# Reshaping a minibinder against a putative pterin-4-alpha-carbinolamine dehydratase

The target, from a Xanthomonadales bacterium: MTELAKMHCQARQGEADRLPKSETHRWLAELPRWELSADGHSIVRNFKFPDFLTAVAFVNVLAAMAEAENHHPDLELGYGRCSVHFNTHDVGGLSLNDFICASKTDALYAASGADRE

The starting 92-residue minibinder: NKEEKEFLKGVTAEDVRSAIDLLENILEAAKEMDPNDKFFVRMAEAIAEHIEKQVEQLLAFDNEEAKKRLEKLKKRVEKFKKRLEKARKANQ

Predicted starting complex, target first:
Amino acid sequence: MTELAKMHCQARQGEADRLPKSETHRWLAELPRWELSADGHSIVRNFKFPDFLTAVAFVNVLAAMAEAENHHPDLELGYGRCSVHFNTHDVGGLSLNDFICASKTDALYAASGADRE
Amino acid sequence: NKEEKEFLKGVTAEDVRSAIDLLENILEAAKEMDPNDKFFVRMAEAIAEHIEKQVEQLLAFDNEEAKKRLEKLKKRVEKFKKRLEKARKANQ
């Protein structure tokens, strides 16, 4: 379990809580499967599953984590796939919460057994 | 839950099996969480509650093999939830 996966989300707001570009790239280096969005304000990973029902099951478990952290992703769900987007609206970009939740999402996916390329 | 039943009409027995595999694997991983860390206990409780709800939805299928696994998973979740409740009280 990564250092990020052991952390928990905290309330974030304003410029002081927005990650500078250098810190964003530092944290992204620890999450090689996640990509920065074109506008630089979100991180995104696409997850694969054998079917729609299994993807839905994962999304529900992910929702449980998001509620516990009080930090929620945007989701795109389709047959056998889910795209998970994290951003922090209250800071106008990315905060540490986005990377914490991305790391926990990776841990959930690995635990699920669905992370076969 | 009419809308949930309509959603499940296109679901195969193999899809149900895959979903059960995912839930079982996550439950087993959640059991590895530190019971002395109140944050992880709360997260595990939320995960267990969602698994329990999904087991009920999956039981809507009339599949004898899946039913046996789901009833067993239901009991494992209930047992884990009791363990988590004890851990939560001990952390207070």

The site was mostly helical. It ran from the target's F49, P50 and D51 along a largely nonpolar stretch between L53 and E69, with K6, H8 and S112 alongside. The binder covered it mainly with its second and third helices. All structures and changes in binding described here came from computation, not experiment.

Each variant was built on and compared with the parent, meaning the best design up to that point.

## The central face, around the target's T54, A57 and V61

S18->Y, in the binder's second helix, ranked far lower than the parent. The serine had only grazed the target's P50, D51 and T54, and the variant could not be placed on the target with confidence. A light contact need not mean spare room, and the ring may have been too large here.

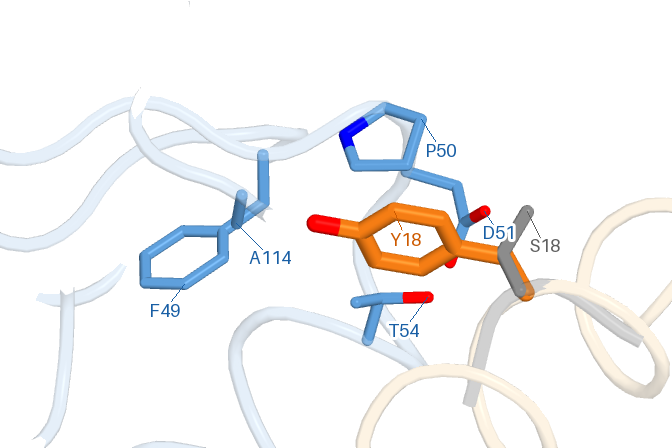
S18->Y laid onto the parent's pose near the target's P50, D51 and T54, with the old side chain gray, the new one orange and target residues blue. These views use one predicted model apiece and draw its polar contacts as dashes; the discussion ignores those that don't recur across predictions.

L23->G, in the same helix, was predicted to weaken binding greatly. The leucine had only brushed the target's A57 and V61, which hardly explains the loss of a reliable pose. Glycine favors helices poorly, so the binder's own fold may have suffered.

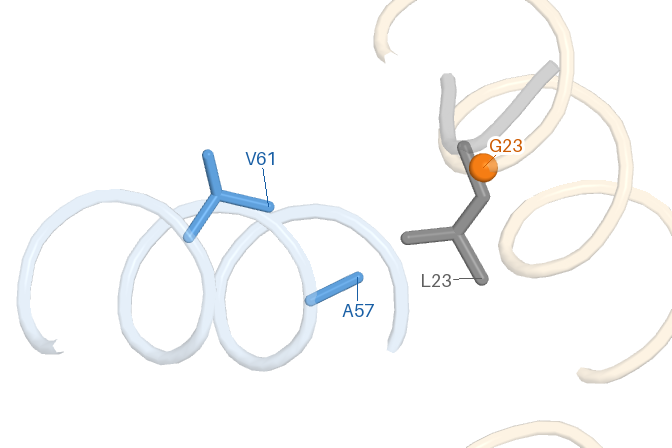
L23->G beside the target's A57 and V61.

With I47->A, in the third helix, the binder was much less likely to bind, by the model. Isoleucine had packed against the target's V61, whereas alanine scarcely reached V61 and A64. New contacts formed elsewhere, but the binder's F40 left the target's K6, and its Q54 lost a hydrogen bond to the backbone of the target's A57. Nonpolar bulk at position 47 probably helped seat the helix.

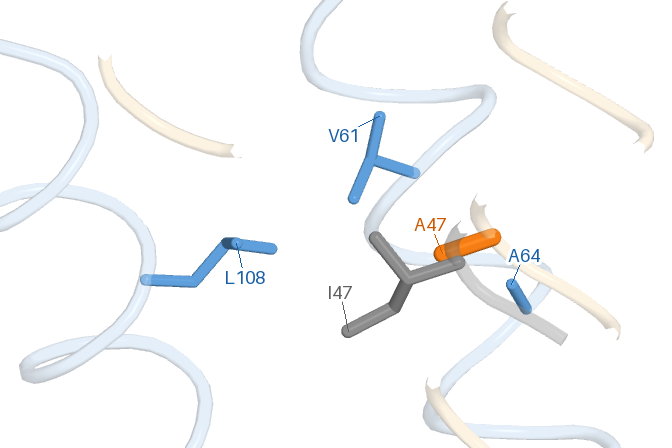
I47->A with the target's V61, A64 and L108.

Combining L22->Y, L23->A and F39->L gave a variant that ranked far lower. In the parent, L22 nestled among the target's F49, T54, A57, F58 and S112, L23 lay at the edge of that patch, and F39 rested on the target's H8. No dependable pose emerged, and this variant alone could not show which mutation was responsible.

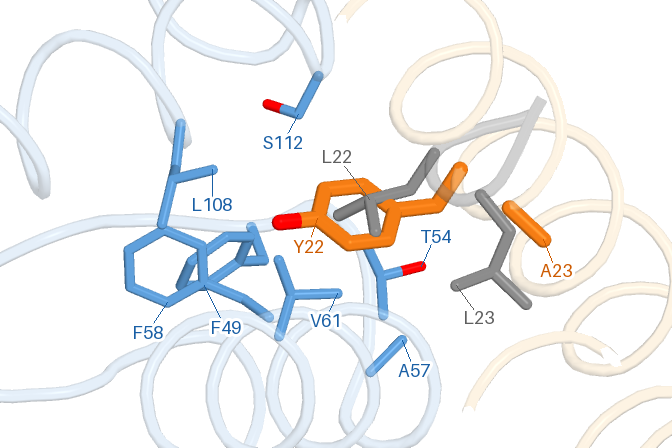
L22->Y and L23->A near the target's F49, T54, A57, F58 and V61.

The model made A19->Y, D21->S and L58->I together far less likely to bind. The binder's A19 and L58 had both packed on the target's L53, A19 had made a backbone hydrogen bond to the target's T54, and D21 had just skimmed the target's S112. The pose became uncertain. Crowding at position 19 was plausible, though the effects could not be separated.

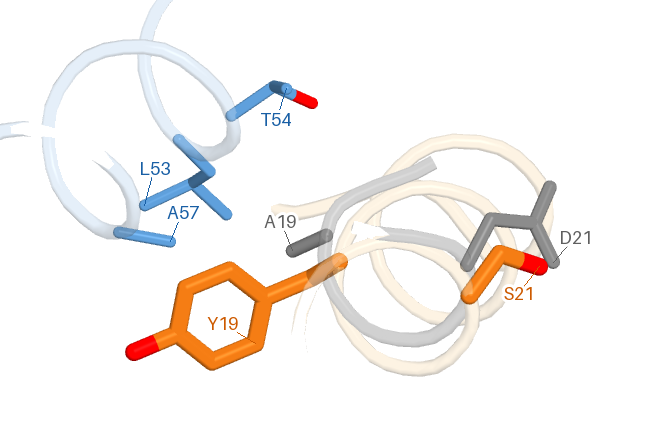
A19->Y and D21->S with the target's L53, T54 and A57.

On its own, L22->Y was predicted to weaken binding sharply. It left no credible pose, so it would have sufficed to spoil the earlier combination that contained it. The hollow by the target's F49 and F58 seemed to fit leucine but not a longer, rigid ring tipped with a hydroxyl.

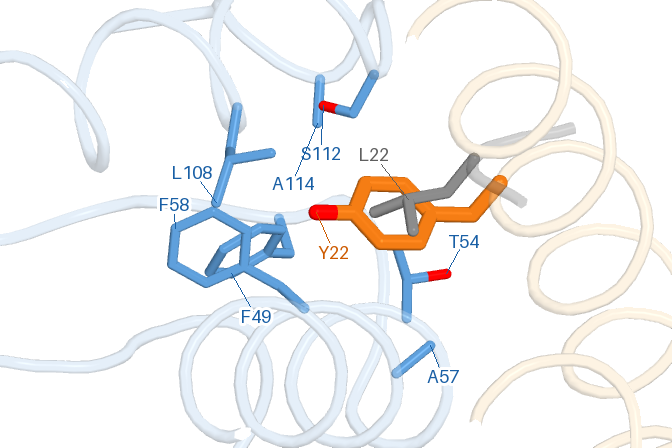
L22->Y among the target's F49, T54, A57, F58 and S112.

A19->M ranked far below the parent. Alanine had let the second helix lie close to the target's L53 and T54, and with methionine the model found no convincing arrangement. Together with the tyrosine variant, this suggested a space too tight even for a flexible large side chain.

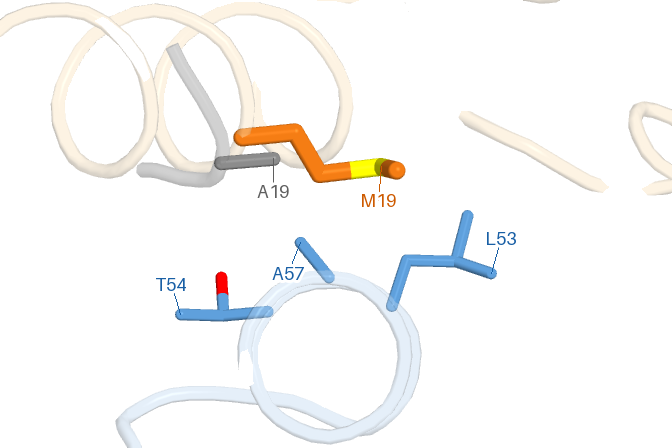
A19->M facing the target's L53, T54 and A57.

Q54->K, in the third helix, left the binder much less likely to bind, by the model. Glutamine had lain against the target's A57 and N60 and hydrogen-bonded to the A57 backbone, while the variant had no trustworthy pose. Lysine can also donate hydrogen bonds, but its charge may have been costly in a sheltered spot. The starting design remained the parent.

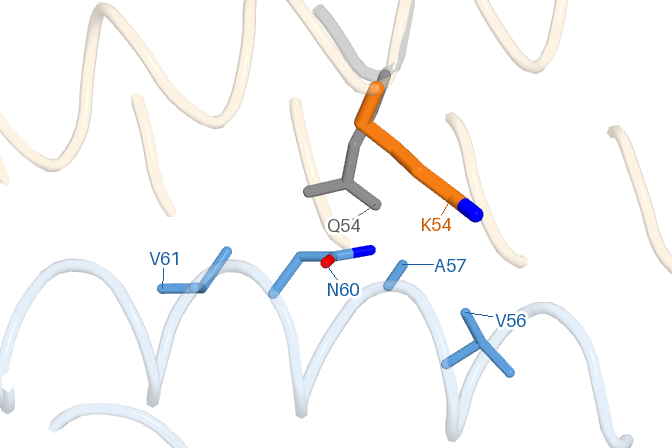
Q54->K near the target's V56, A57, N60 and V61.

## The edge by the target's H8 and A68

F39->G, at the start of the third helix, ranked higher and became the parent. Phenylalanine had packed on the target's H8, which glycine hardly touched. Instead, the binder's D37 and F40 settled against H8, and D37 formed a hydrogen bond to it. Removing the ring apparently gave its neighbors access to the histidine.

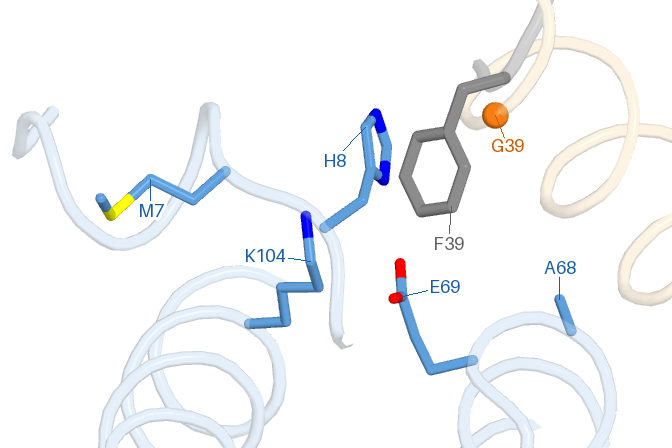
F39->G with the target's H8, A68 and E69.

M43->V, one turn along, was predicted to weaken binding considerably and was not kept. Valine retained methionine's contacts with the target's M65 and A68 and added E69. However, the binder's D37 no longer packed on the target's H8, and its H50 lost a hydrogen bond to the backbone of the target's N60. The shorter, branched side chain may have shifted the helix.

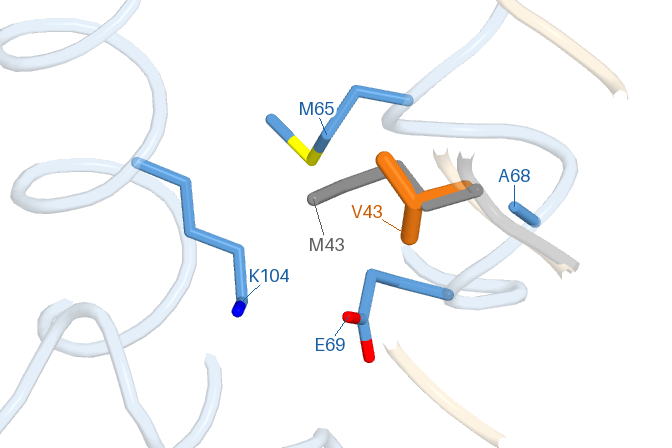
M43->V against the target's M65, A68 and E69.

F40->D, R42->K and M43->V together ranked higher, and all three were carried forward. Where F40 had packed on the target's K6 and H8, aspartate hydrogen-bonded to H8 through both backbone and side chain. K42 lay against the target's A68, whose backbone R42 had hydrogen-bonded. V43 made the same contacts as it had alone, with the same losses elsewhere, so those losses could not by themselves explain its earlier result.

A carboxylate is a good partner for histidine, which could account for the gain, but neither D40 nor K42 was tested separately. The effect of valine evidently depended on its neighbors.

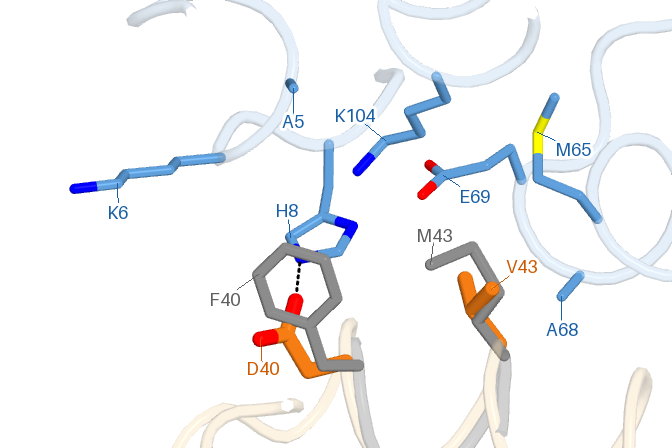
M43->V and F40->D with the target's K6, H8, M65, A68 and E69.

## The rim near the target's S112

D21->V, in the second helix, ranked about level with the parent and was not adopted. Both side chains made only glancing contact with the target's S112, which probably explains why removing the charge mattered so little.

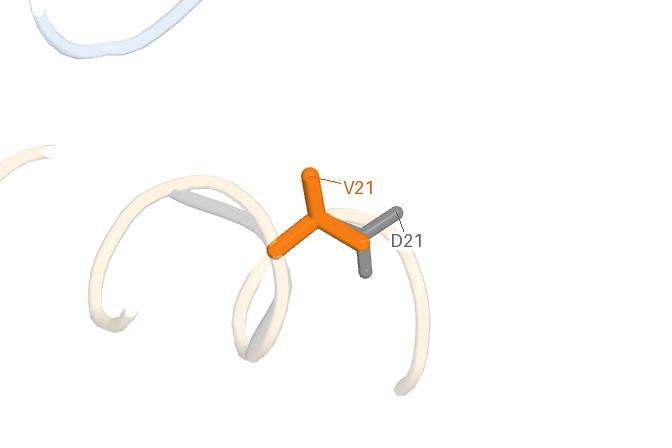
D21->V, with no target residue close enough to be drawn.

## The middle of the third helix, over the target's N60 and A64

A46->L left predicted binding essentially unchanged, so alanine stayed. Leucine extended the contact from the target's A64 to E67 and A68, and the binder's H50 regained its hydrogen bond to the backbone of the target's N60. The position had room, but the added contacts brought no clear benefit.

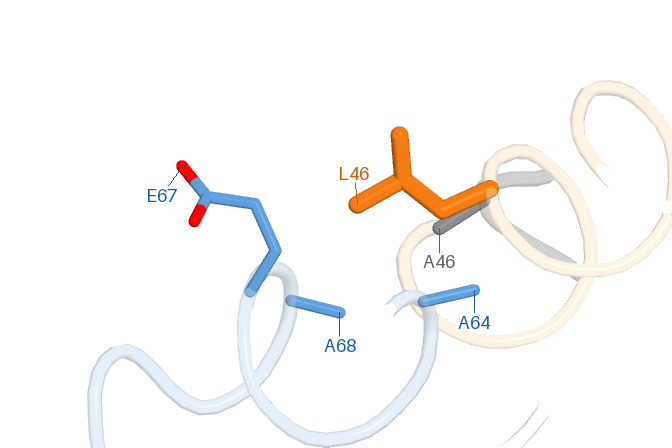
A46->L over the target's A64, E67 and A68.

By the model, A46->D was less likely to bind, and it was set aside. Aspartate kept the contact with the target's A64, reached A68 and made a hydrogen bond to the A68 backbone. Since the larger leucine was tolerated, charge was a likelier cause than size, perhaps through repulsion from the target's nearby E67.

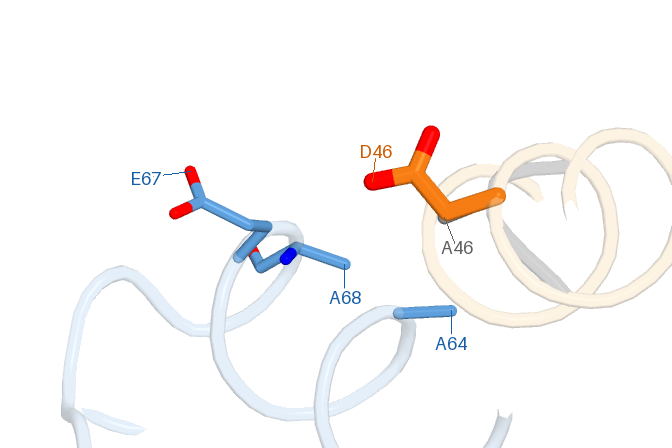
A46->D beside the target's A64, E67 and A68.

H50->S was predicted to strengthen binding and became the parent. Histidine had packed on the target's A64, while serine gave up that contact and hydrogen-bonded to the backbone of the target's N60. A small hydroxyl may have made this bond more comfortably than a ring, since restoring it with histidine in the A46->L variant had brought no gain.

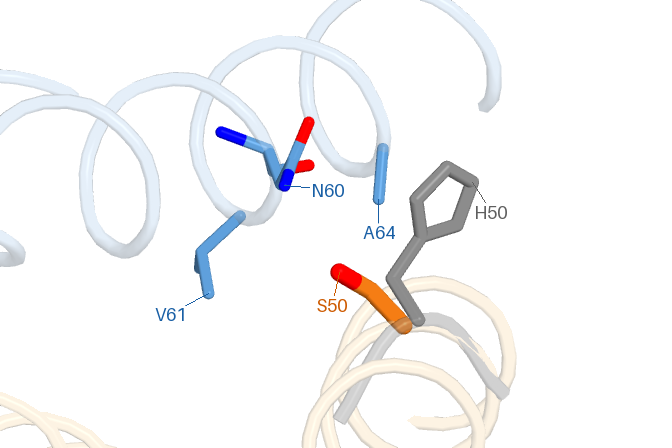
H50->S near the target's N60, V61 and A64.

I47->Y ranked about the same as the parent, and isoleucine was retained. Tyrosine kept the contact with the target's V61 and reached M65 and L108, and the binder's I26 also met L108. Meanwhile the binder's V43 lost its packing on the target's M65 and A68, so gains and losses may have canceled.

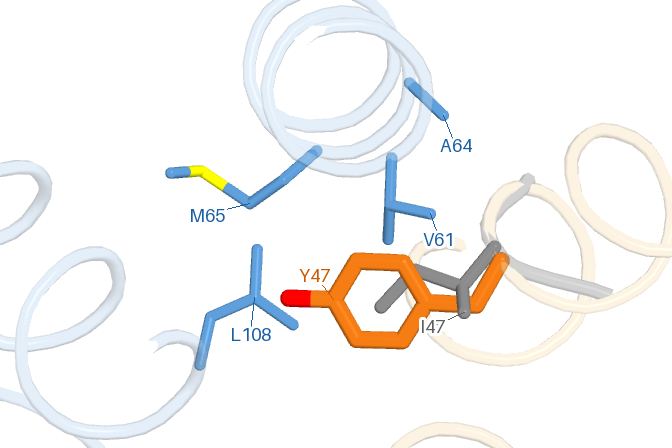
I47->Y among the target's V61, A64, M65 and L108.

## What the target wants from a binder

The best design carried F39->G, F40->D, R42->K, M43->V and H50->S. It ranked far higher than the start, and its predicted interface was confident.

Its sequence: NKEEKEFLKGVTAEDVRSAIDLLENILEAAKEMDPNDKGDVKVAEAIAESIEKQVEQLLAFDNEEAKKRLEKLKKRVEKFKKRLEKARKANQ

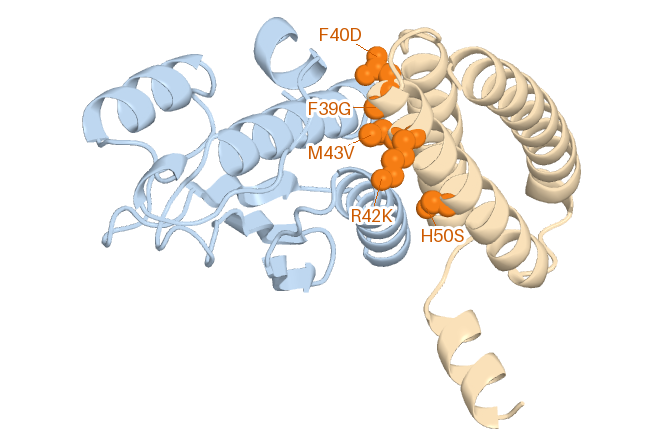
The final complex, with the target pale blue, the binder pale orange and the side chains that differ from the start as orange spheres.

The predictions favored a snug, mostly nonpolar center. On the binder, that meant a small residue at 19 against the target's L53 and T54, leucine at 22 by the target's F49 and F58, and a sizeable hydrophobic residue at 47 over the target's V61. Neutral polar side chains, glutamine at 54 and serine at 50, suited the backbone of the target's A57 and N60.

At the edge, the model preferred glycine at binder position 39, with D37 and D40 hydrogen-bonding to the target's H8. Valine at 43 was favored only in company with D40 and K42. Positions 21 and 46 tolerated larger hydrophobic residues without benefit.

The predictions argued against bulk at binder positions 18 and 19, tyrosine at 22, glycine at 23, aspartate at 46, alanine at 47 and lysine at 54.